# Side-chain preferences of a minibinder against a desulfoferrodoxin domain protein

The target is a desulfoferrodoxin ferrous iron-binding domain-containing protein from Alphaproteobacteria.

Target sequence: MQRRLFIKGLVGIAASLSSPGIAMAGGKLEPMQSRFAGSLFYTMEAPGRWAGKEAGHVPMIERSGNMIEVTTGHEMDGYTHYIVKHILLDENLDFVAETMFNPETDAPISTYDISGMTSVLYAVSLCNKHDAWLNRLVL

Starting minibinder sequence: SKELNKRLMFVLNNPELRRSFVLFQVKFLKEHKEEFEASGLSKDEVMEVVLDAFLEKKKRENQ

Predicted complex (target, then binder):
């Protein structure tokens, strides 16, 4: 399946390219404010073509000590329409962990030990119909 | 709809309700799938029913 690619006008691209290091201030990427939010992945603030679907797709993150719980408020309608997985990413957007869901038996809720993680983390919730959704937790 | 989205976010942003609502939603929709398909309700209308049912259940748990 080919994902939708969104290409901004060349002027906007040129302006972004003139300051690529600024988009990565401190050596860290900030996807929540990137041009990809609302086109390649979706957020509460940038739902793009999925405006109105935020409540059912944004992964909500609750921290208690060194544990987090990631929750997507979405139905699990067999393999017809469901949350495929959650993914946990670190501050460098590197893979930390994932939880694959069985839509026949599972609710889209996962937990992670975040000991040793610093700065921020990101949760991804993937819907089989409505793409990938991202949220951030500042540690 | 925007109103529905706000109501859902109120529940999902509440740590005391979030988990139980998501579990309820998954179970309730599966349990009543044929009834909802026969009803002619839109997806938003179905979600209103689910949310209302959840909130009524929580209200009764205040014994």
């Amino acid at each position: 399946m080919q994902r939708r690619l969104f290409i901004k006008g060349l002027v906007g691209i040129a302006a972004s390219l003139s300051s690529p290091g600024i988009a990565m201030a401190g050596g860290k990427l900030e996807p929540m404010q990137s041009r990809f939010a609302g086109s390649l992945f979706y957020t509460m603030e940038a739902p793009g073509r999925w405006a109105g679907k935020e409540a059912g797709h944004v992964p909500m993150i609750e921290r208690s000590g060194n544990m987090i719980e990631v929750t997507t408020g979405h139905e699990m309608d067999g393999y017809t329409h469901y949350i495929v997985k959650h993914i946990l990413l670190d501050e460098n957007l590197d893979f930390v962990a994932e939880t694959m869901f069985n839509p026949e038996t599972d609710a889209p809720i996962s937990t992670y030990d975040i000991s040793g993680m610093t700065s921020v983390l990101y949760a991804v919730s993937l819907c089989n119909k409505h793409d990938a959704w991202l949220n951030r937790l500042v540690l | 709809s925007k109103e529905l989205n706000k109501r859902l976010m109120f529940v999902l942003n509440n740590p005391e309700l979030r988990r139980s609502f998501v579990l309820f939603q998954v179970k309730f929709l599966k349990e009543h799938k044929e009834e909802f398909e026969a009803s002619g309700l839109s997806k938003d209308e179905v979600m209103e029913v689910v949310l209302d049912a959840f909130l009524e259940k929580k209200k009764r748990e205040n014994q």

All structures and changes in binding described here are computational predictions rather than experimental observations.

## The first helix and the edges of the interface

The first variant carries M9→L in the binder's first helix, a mutation predicted to be strongly deleterious relative to the starting design. M9 lies against target M44, A55 and M60, a nonpolar patch well suited to a long, flexible side chain. With leucine, the binder cannot be placed reliably on the target. The shorter, branched side chain may fail to span the patch, but there is no dependable structure against which to check this. The starting design remains the running best.

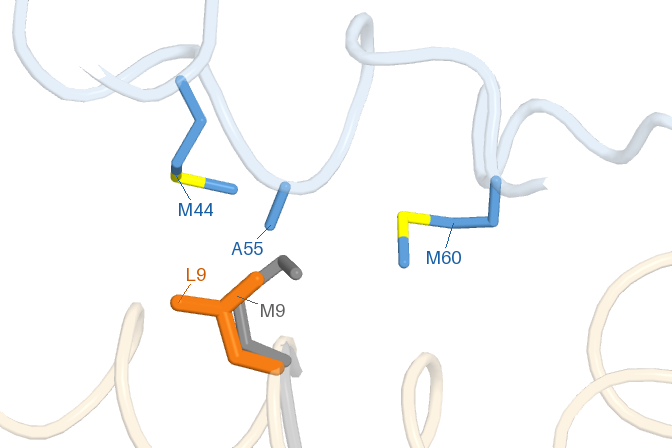
M9→L overlaid on the earlier design's pose, with the old side chain in gray, the new one in orange, and target M44, A55 and M60 in blue. In every panel, a dashed line is a polar contact in that particular model; the discussion ignores those that don't recur across predictions.

One turn earlier in the same helix, N5→Q is predicted to be harmful. The binder's asparagine forms hydrogen bonds with target E54 and the backbone of target A55. Glutamine keeps the A55 bond but exchanges E54 for target G52, resting against it and bonding to its backbone. The extra methylene may carry the amide past its better partner. A salt bridge also appears between binder K43 and target E75, apparently without compensating, and the mutation is dropped.

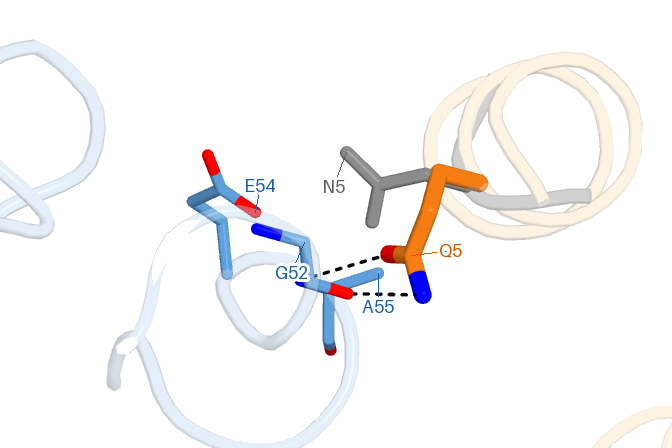
N5→Q beside target G52, E54 and A55.

In the loop following the binder's first helix, P15→Y is predicted to be highly deleterious. Proline sits against target E62, whereas the tyrosine variant has no well-defined binding position. The aromatic ring may be too bulky for this corner, or it may disturb the turn between the helices. Proline is retained.

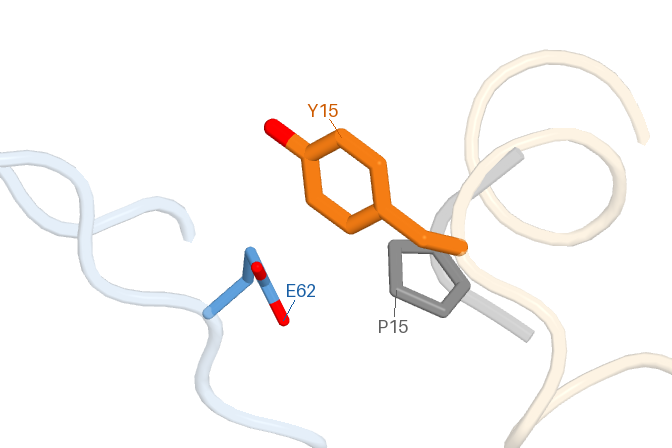
P15→Y overlaid on the earlier design's pose, near target E62.

The N5→S variant is predicted to be neutral. Serine only grazes target G52 and A55 and gives up the hydrogen bonds of asparagine. Elsewhere, binder M9 loses contact with target M60, while binder K43 pairs with target E75. These changes may offset one another, or the bonds at position 5 may contribute little, in which case glutamine's penalty is more likely a matter of fit than of the missing E54 bond. The running best is unchanged.

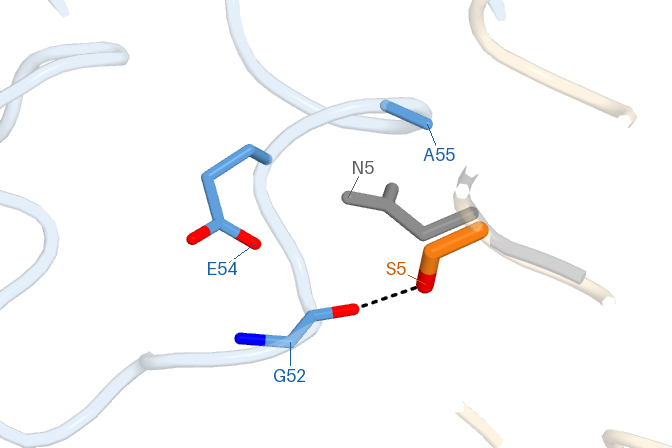
N5→S with target G52, E54 and A55.

On the binder's third helix, K43→L is predicted to be very harmful. In the starting design the lysine makes only glancing contact with target E75 and H81, yet replacing it leaves no trustworthy model of the complex. Such light contacts do not explain so large an effect, although attraction to the acidic E75 could act without close contact. The lysine stays.

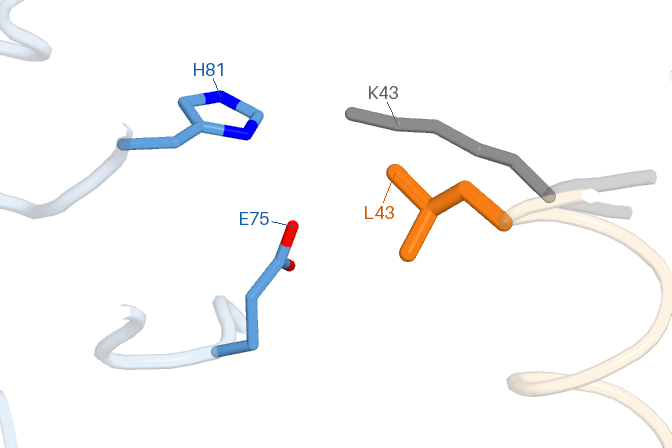
K43→L near target E75 and H81.

## The acidic loop and the methionine patch

In the binder's second helix, Q25→L is predicted to be beneficial. Glutamine hydrogen-bonds to the backbone of target G73 and H74, and leucine instead settles against target H74 and E75. An amide must shed water to form interfacial hydrogen bonds, so their net value can be small, and covering this part of the target loop with a nonpolar side chain plausibly yields more. The salt bridge from binder K43 to target E75 appears again, but it also accompanies both position 5 variants and is unlikely to explain the gain alone. This variant becomes the running best.

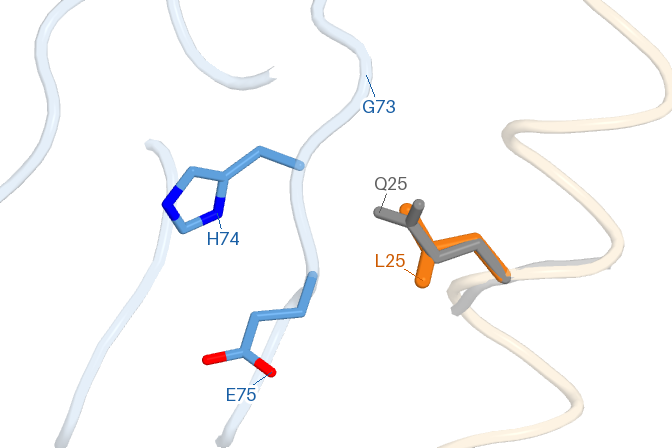
Q25→L against target G73, H74 and E75.

On this background, M9→L is predicted to be helpful. Leucine keeps methionine's contacts with target M44 and A55 and gives up target M60, which does not in itself account for an improvement. The same mutation is strongly deleterious in the predictions for the starting design, and the backgrounds differ only at position 25. One reading is that L25 secures the binder well enough to make the reach to M60 dispensable, allowing a less flexible side chain to pay off. The running best now carries Q25→L + M9→L.

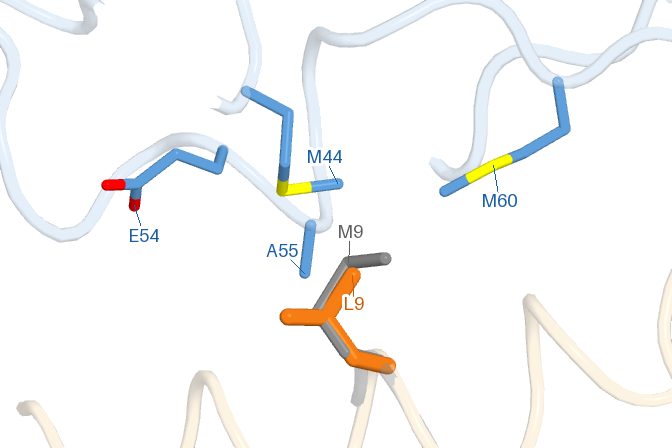
M9→L among target M44, E54, A55 and M60.

Further along the second helix, L29→R is predicted to be beneficial. Both side chains lie against target E75, and binder K30 loses a hydrogen bond to the backbone of target P103. Arginine forms no salt bridge in the model, but it preserves the packing while bringing a polar, positively charged tip toward the loop that holds target E75 and D77. That probably suits an acidic surface better than leucine does. R29 joins L9 and L25 in the running best.

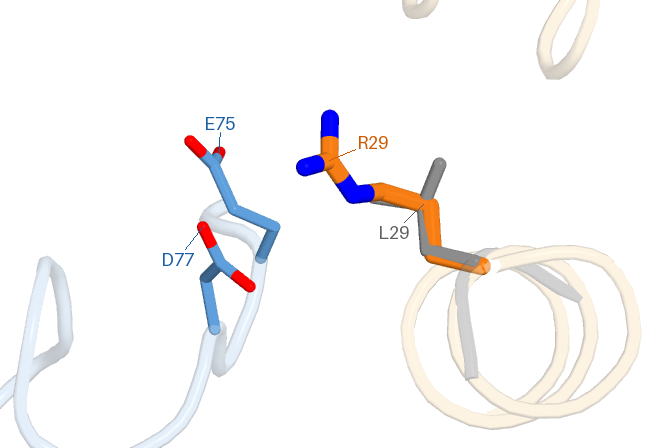
L29→R beside target E75 and D77.

Near the end of the first helix, N13→V is predicted to be harmless. Asparagine and valine alike merely brush target M60. The position seems too peripheral for added hydrophobicity to matter, and the mutation is not carried forward.

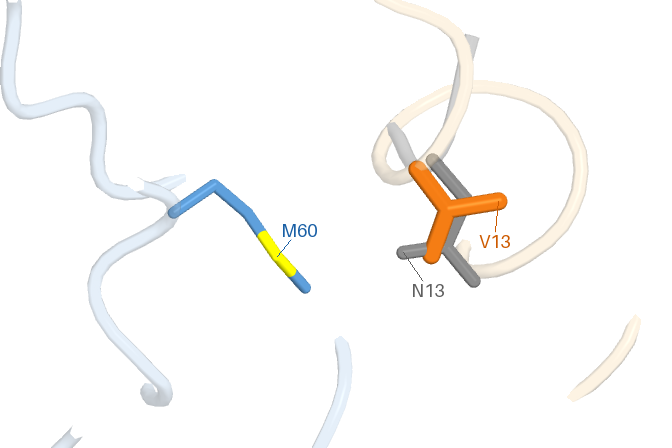
N13→V near target M60.

The next variant, R29→E, is predicted to be severely deleterious. Glutamate still rests on target E75, as arginine does, but now places one negative charge close to another. Binder K30 gains contact with target M76 and a bond to the backbone of target P103, and binder K43 gains a salt bridge with E75, yet these do not rescue the variant. Charge repulsion is the likeliest cause, and arginine is kept.

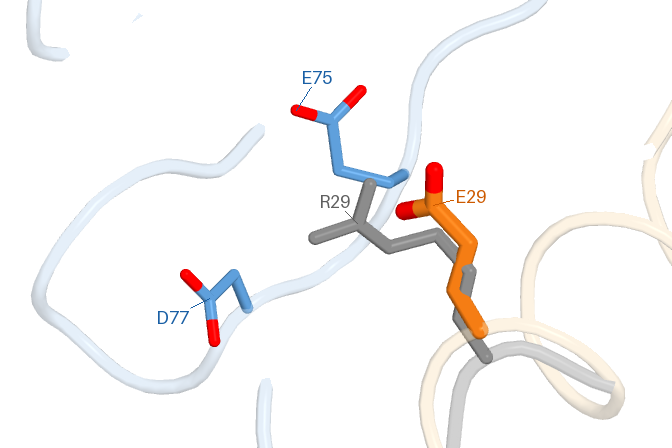
R29→E with target E75 and D77.

## The amino terminus and the flanking helices

At the binder's amino terminus, S1→N is predicted to be neutral. Serine scarcely reaches target G52, and asparagine has no persistent partner on the target. With little apparently at stake here, the running best stands.

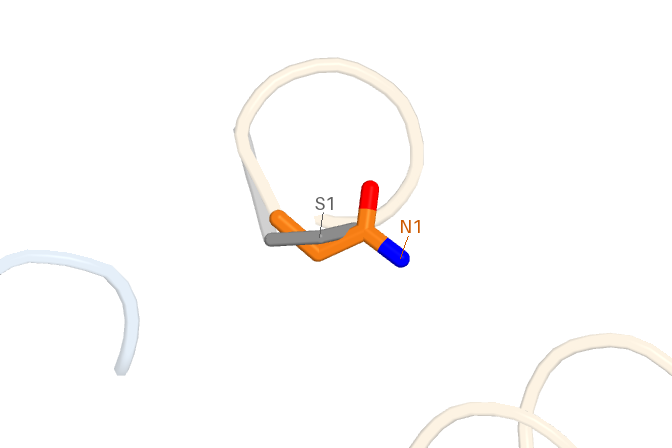
S1→N in the binder, with no target residue close enough to be drawn.

Within the first helix, L9→V is predicted to be deleterious. Leucine touches target M44 and A55, whereas valine reaches only A55. Valine is shorter, and its branching next to the backbone is less favorable in a helix, so both lost packing and a less stable helix may contribute. Position 9 remains leucine.

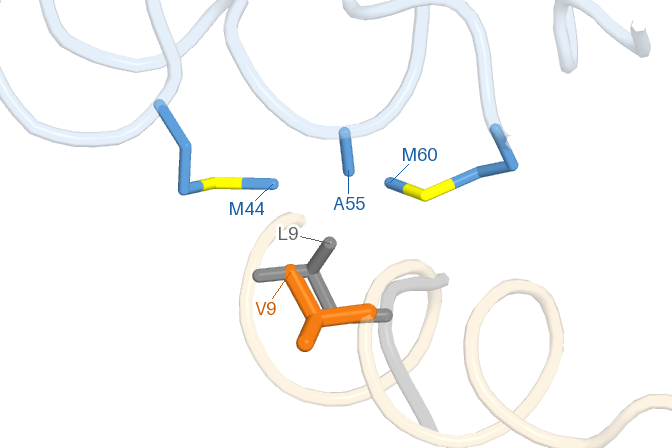
L9→V facing target M44, A55 and M60.

In the third helix, K43→N is predicted to be harmless. In the running best, the lysine hydrogen-bonds to target H81 but lies near the like charge of target K129. Asparagine removes that repulsion and bonds to target E75 instead, in what looks like an even exchange, and it is not adopted. Positive charge thus seems unnecessary here, and the earlier leucine result may reflect lost polarity, although it comes from a different background.

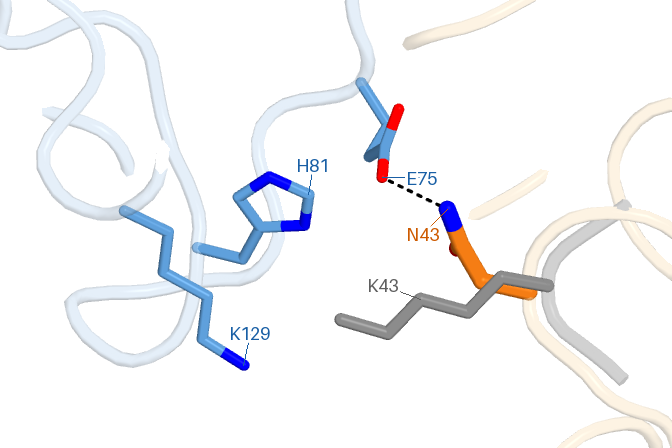
K43→N among target E75, H81 and K129.

The first-helix mutation L8→Q is predicted to be very harmful. Leucine covers target A55, while glutamine finds no lasting contact and the binder shifts its position on the target. The methyl group of alanine offers an amide nothing in return for the water it would lose. L8 therefore appears to help hold the helix in register despite its modest footprint, and it is retained.

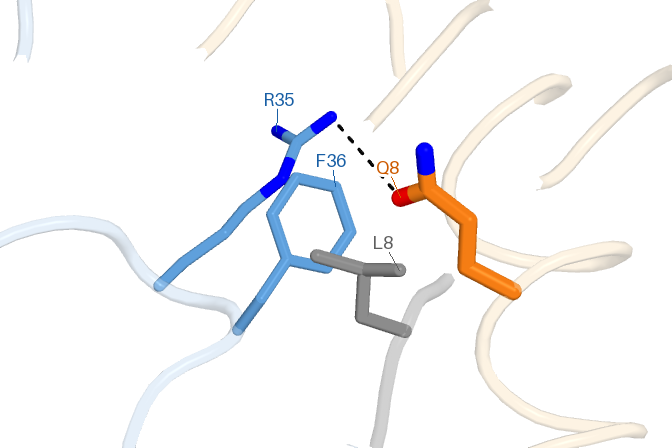
L8→Q with the earlier binder overlaid on the variant's pose, showing target R35 and F36.

## The acidic loop and the polar rim

Back on the second helix, R29→Q is predicted to be neutral. Glutamine maintains the packing against target E75 and adds a hydrogen bond to target D77, while binder K30 recovers its bond to the backbone of target P103. Taken with leucine and glutamate, this suggests that position 29 prefers a long polar side chain without negative charge, and that a hydrogen bond donor can stand in for a cation. The running best keeps arginine.

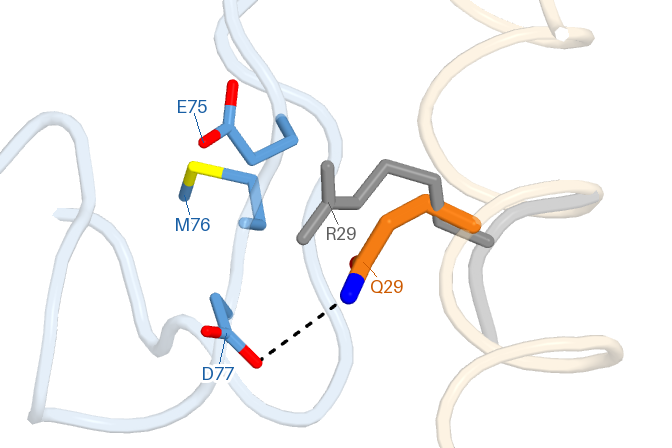
R29→Q alongside target E75, M76 and D77.

Applied to the present running best, N5→Q is predicted to be harmless. Asparagine here lies against target G52 and bonds to target E54 and the A55 backbone. Glutamine preserves all of this and adds a bond to the G52 backbone. Unlike in the starting design, it keeps hold of E54, which may signal that the longer side chain now fits more comfortably. The added bond brings no evident benefit, so N5 stays.

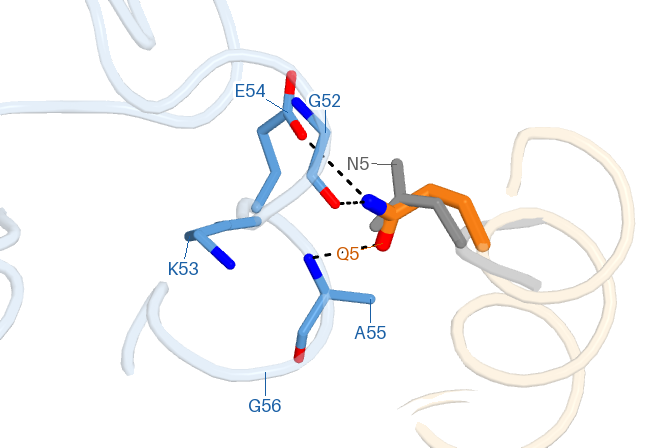
N5→Q beside target G52, K53, E54, A55 and G56.

In the binder's connecting loop, P15→T is predicted to be neutral. Proline now only skims target E62, and threonine sits more fully against it, without earning a place in the running best. The proline ring thus seems dispensable. This points toward bulk as the difficulty with tyrosine, though the intervening mutations may also have made the design more tolerant.

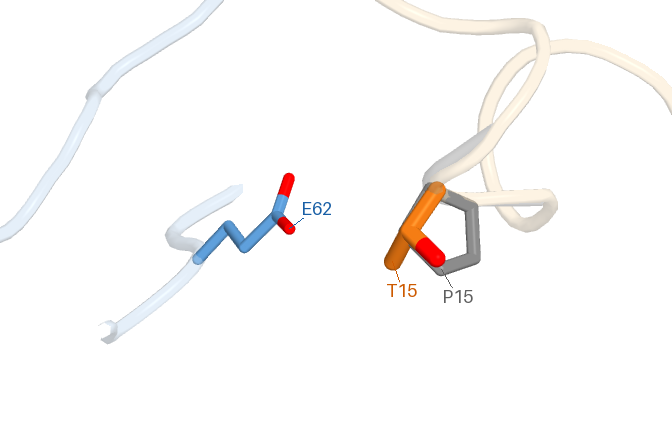
P15→T next to target E62.

The second-helix variant L25→T is predicted to be harmful. Threonine holds on to target E75 but loses leucine's contact with target H74. A smaller, more polar side chain presumably covers the loop less well, consistent with leucine's earlier advantage over glutamine. L25 is kept.

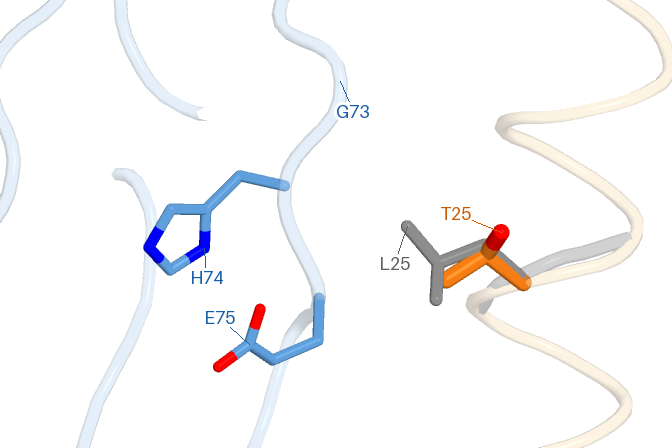
L25→T against target G73, H74 and E75.

On the third helix, K43→R is predicted to be neutral. Arginine forms a salt bridge with target E75 and leans on target H81, replacing lysine's hydrogen bond to H81 and its proximity to target K129. The new contacts look favorable, but a salt bridge at the edge of an interface competes with water and may add little. The mutation is not carried forward.

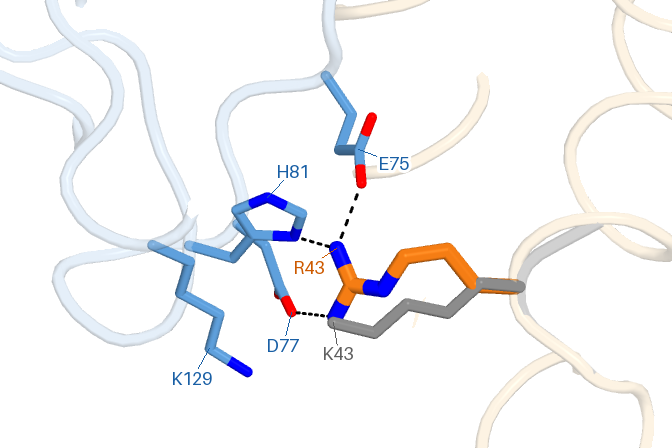
K43→R among target E75, D77, H81 and K129.

## The interface as a whole

The best design overall carries M9→L + Q25→L + L29→R and is predicted to be a large improvement on the starting minibinder.

Final sequence: SKELNKRLLFVLNNPELRRSFVLFLVKFRKEHKEEFEASGLSKDEVMEVVLDAFLEKKKRENQ

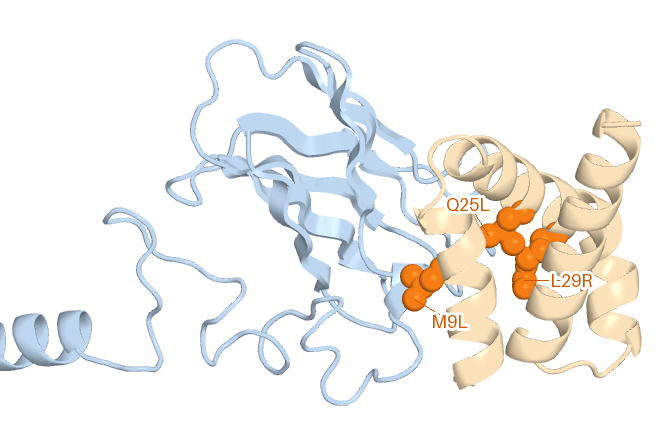
The final complex, with the target in pale blue, the binder in pale orange, and the side chains that differ from the start as orange spheres.

The predictions favor a binder whose second helix lays nonpolar side chains across the target. Binder V22 meets target T71, P108 and I109, binder L23 meets I109, and binder V26 meets target M76 and A107. Charged residues flank this face: binder R18, R19 and K33 pair with target E62, E69 and D77, respectively, and binder K30 bonds to the backbone of target E104. None of these positions is varied, so their roles rest on the modelled structure alone. The variants speak directly to the target loop around H74 and E75, which favors leucine over glutamine or threonine at binder position 25, and arginine or glutamine at position 29.

On the first helix, the predictions favor leucines at positions 8 and 9, covering target A55 and M44 alongside the untested binder L12. The preference for L9 over methionine holds with L25 in place and reverses with Q25. Binder positions 1 and 13 tolerate the substitutions tried, position 5 accepts serine or glutamine depending on the background, position 15 accepts threonine, and position 43 is served about equally by lysine, asparagine and arginine.

The changes the predictions most disfavor are a negative charge at binder position 29 and a polar replacement for L8, along with tyrosine at 15 and leucine at 43, both examined only in the starting design. Short, β-branched side chains at positions 9 and 25 are also best avoided, since in the models they no longer reach target M44 and H74.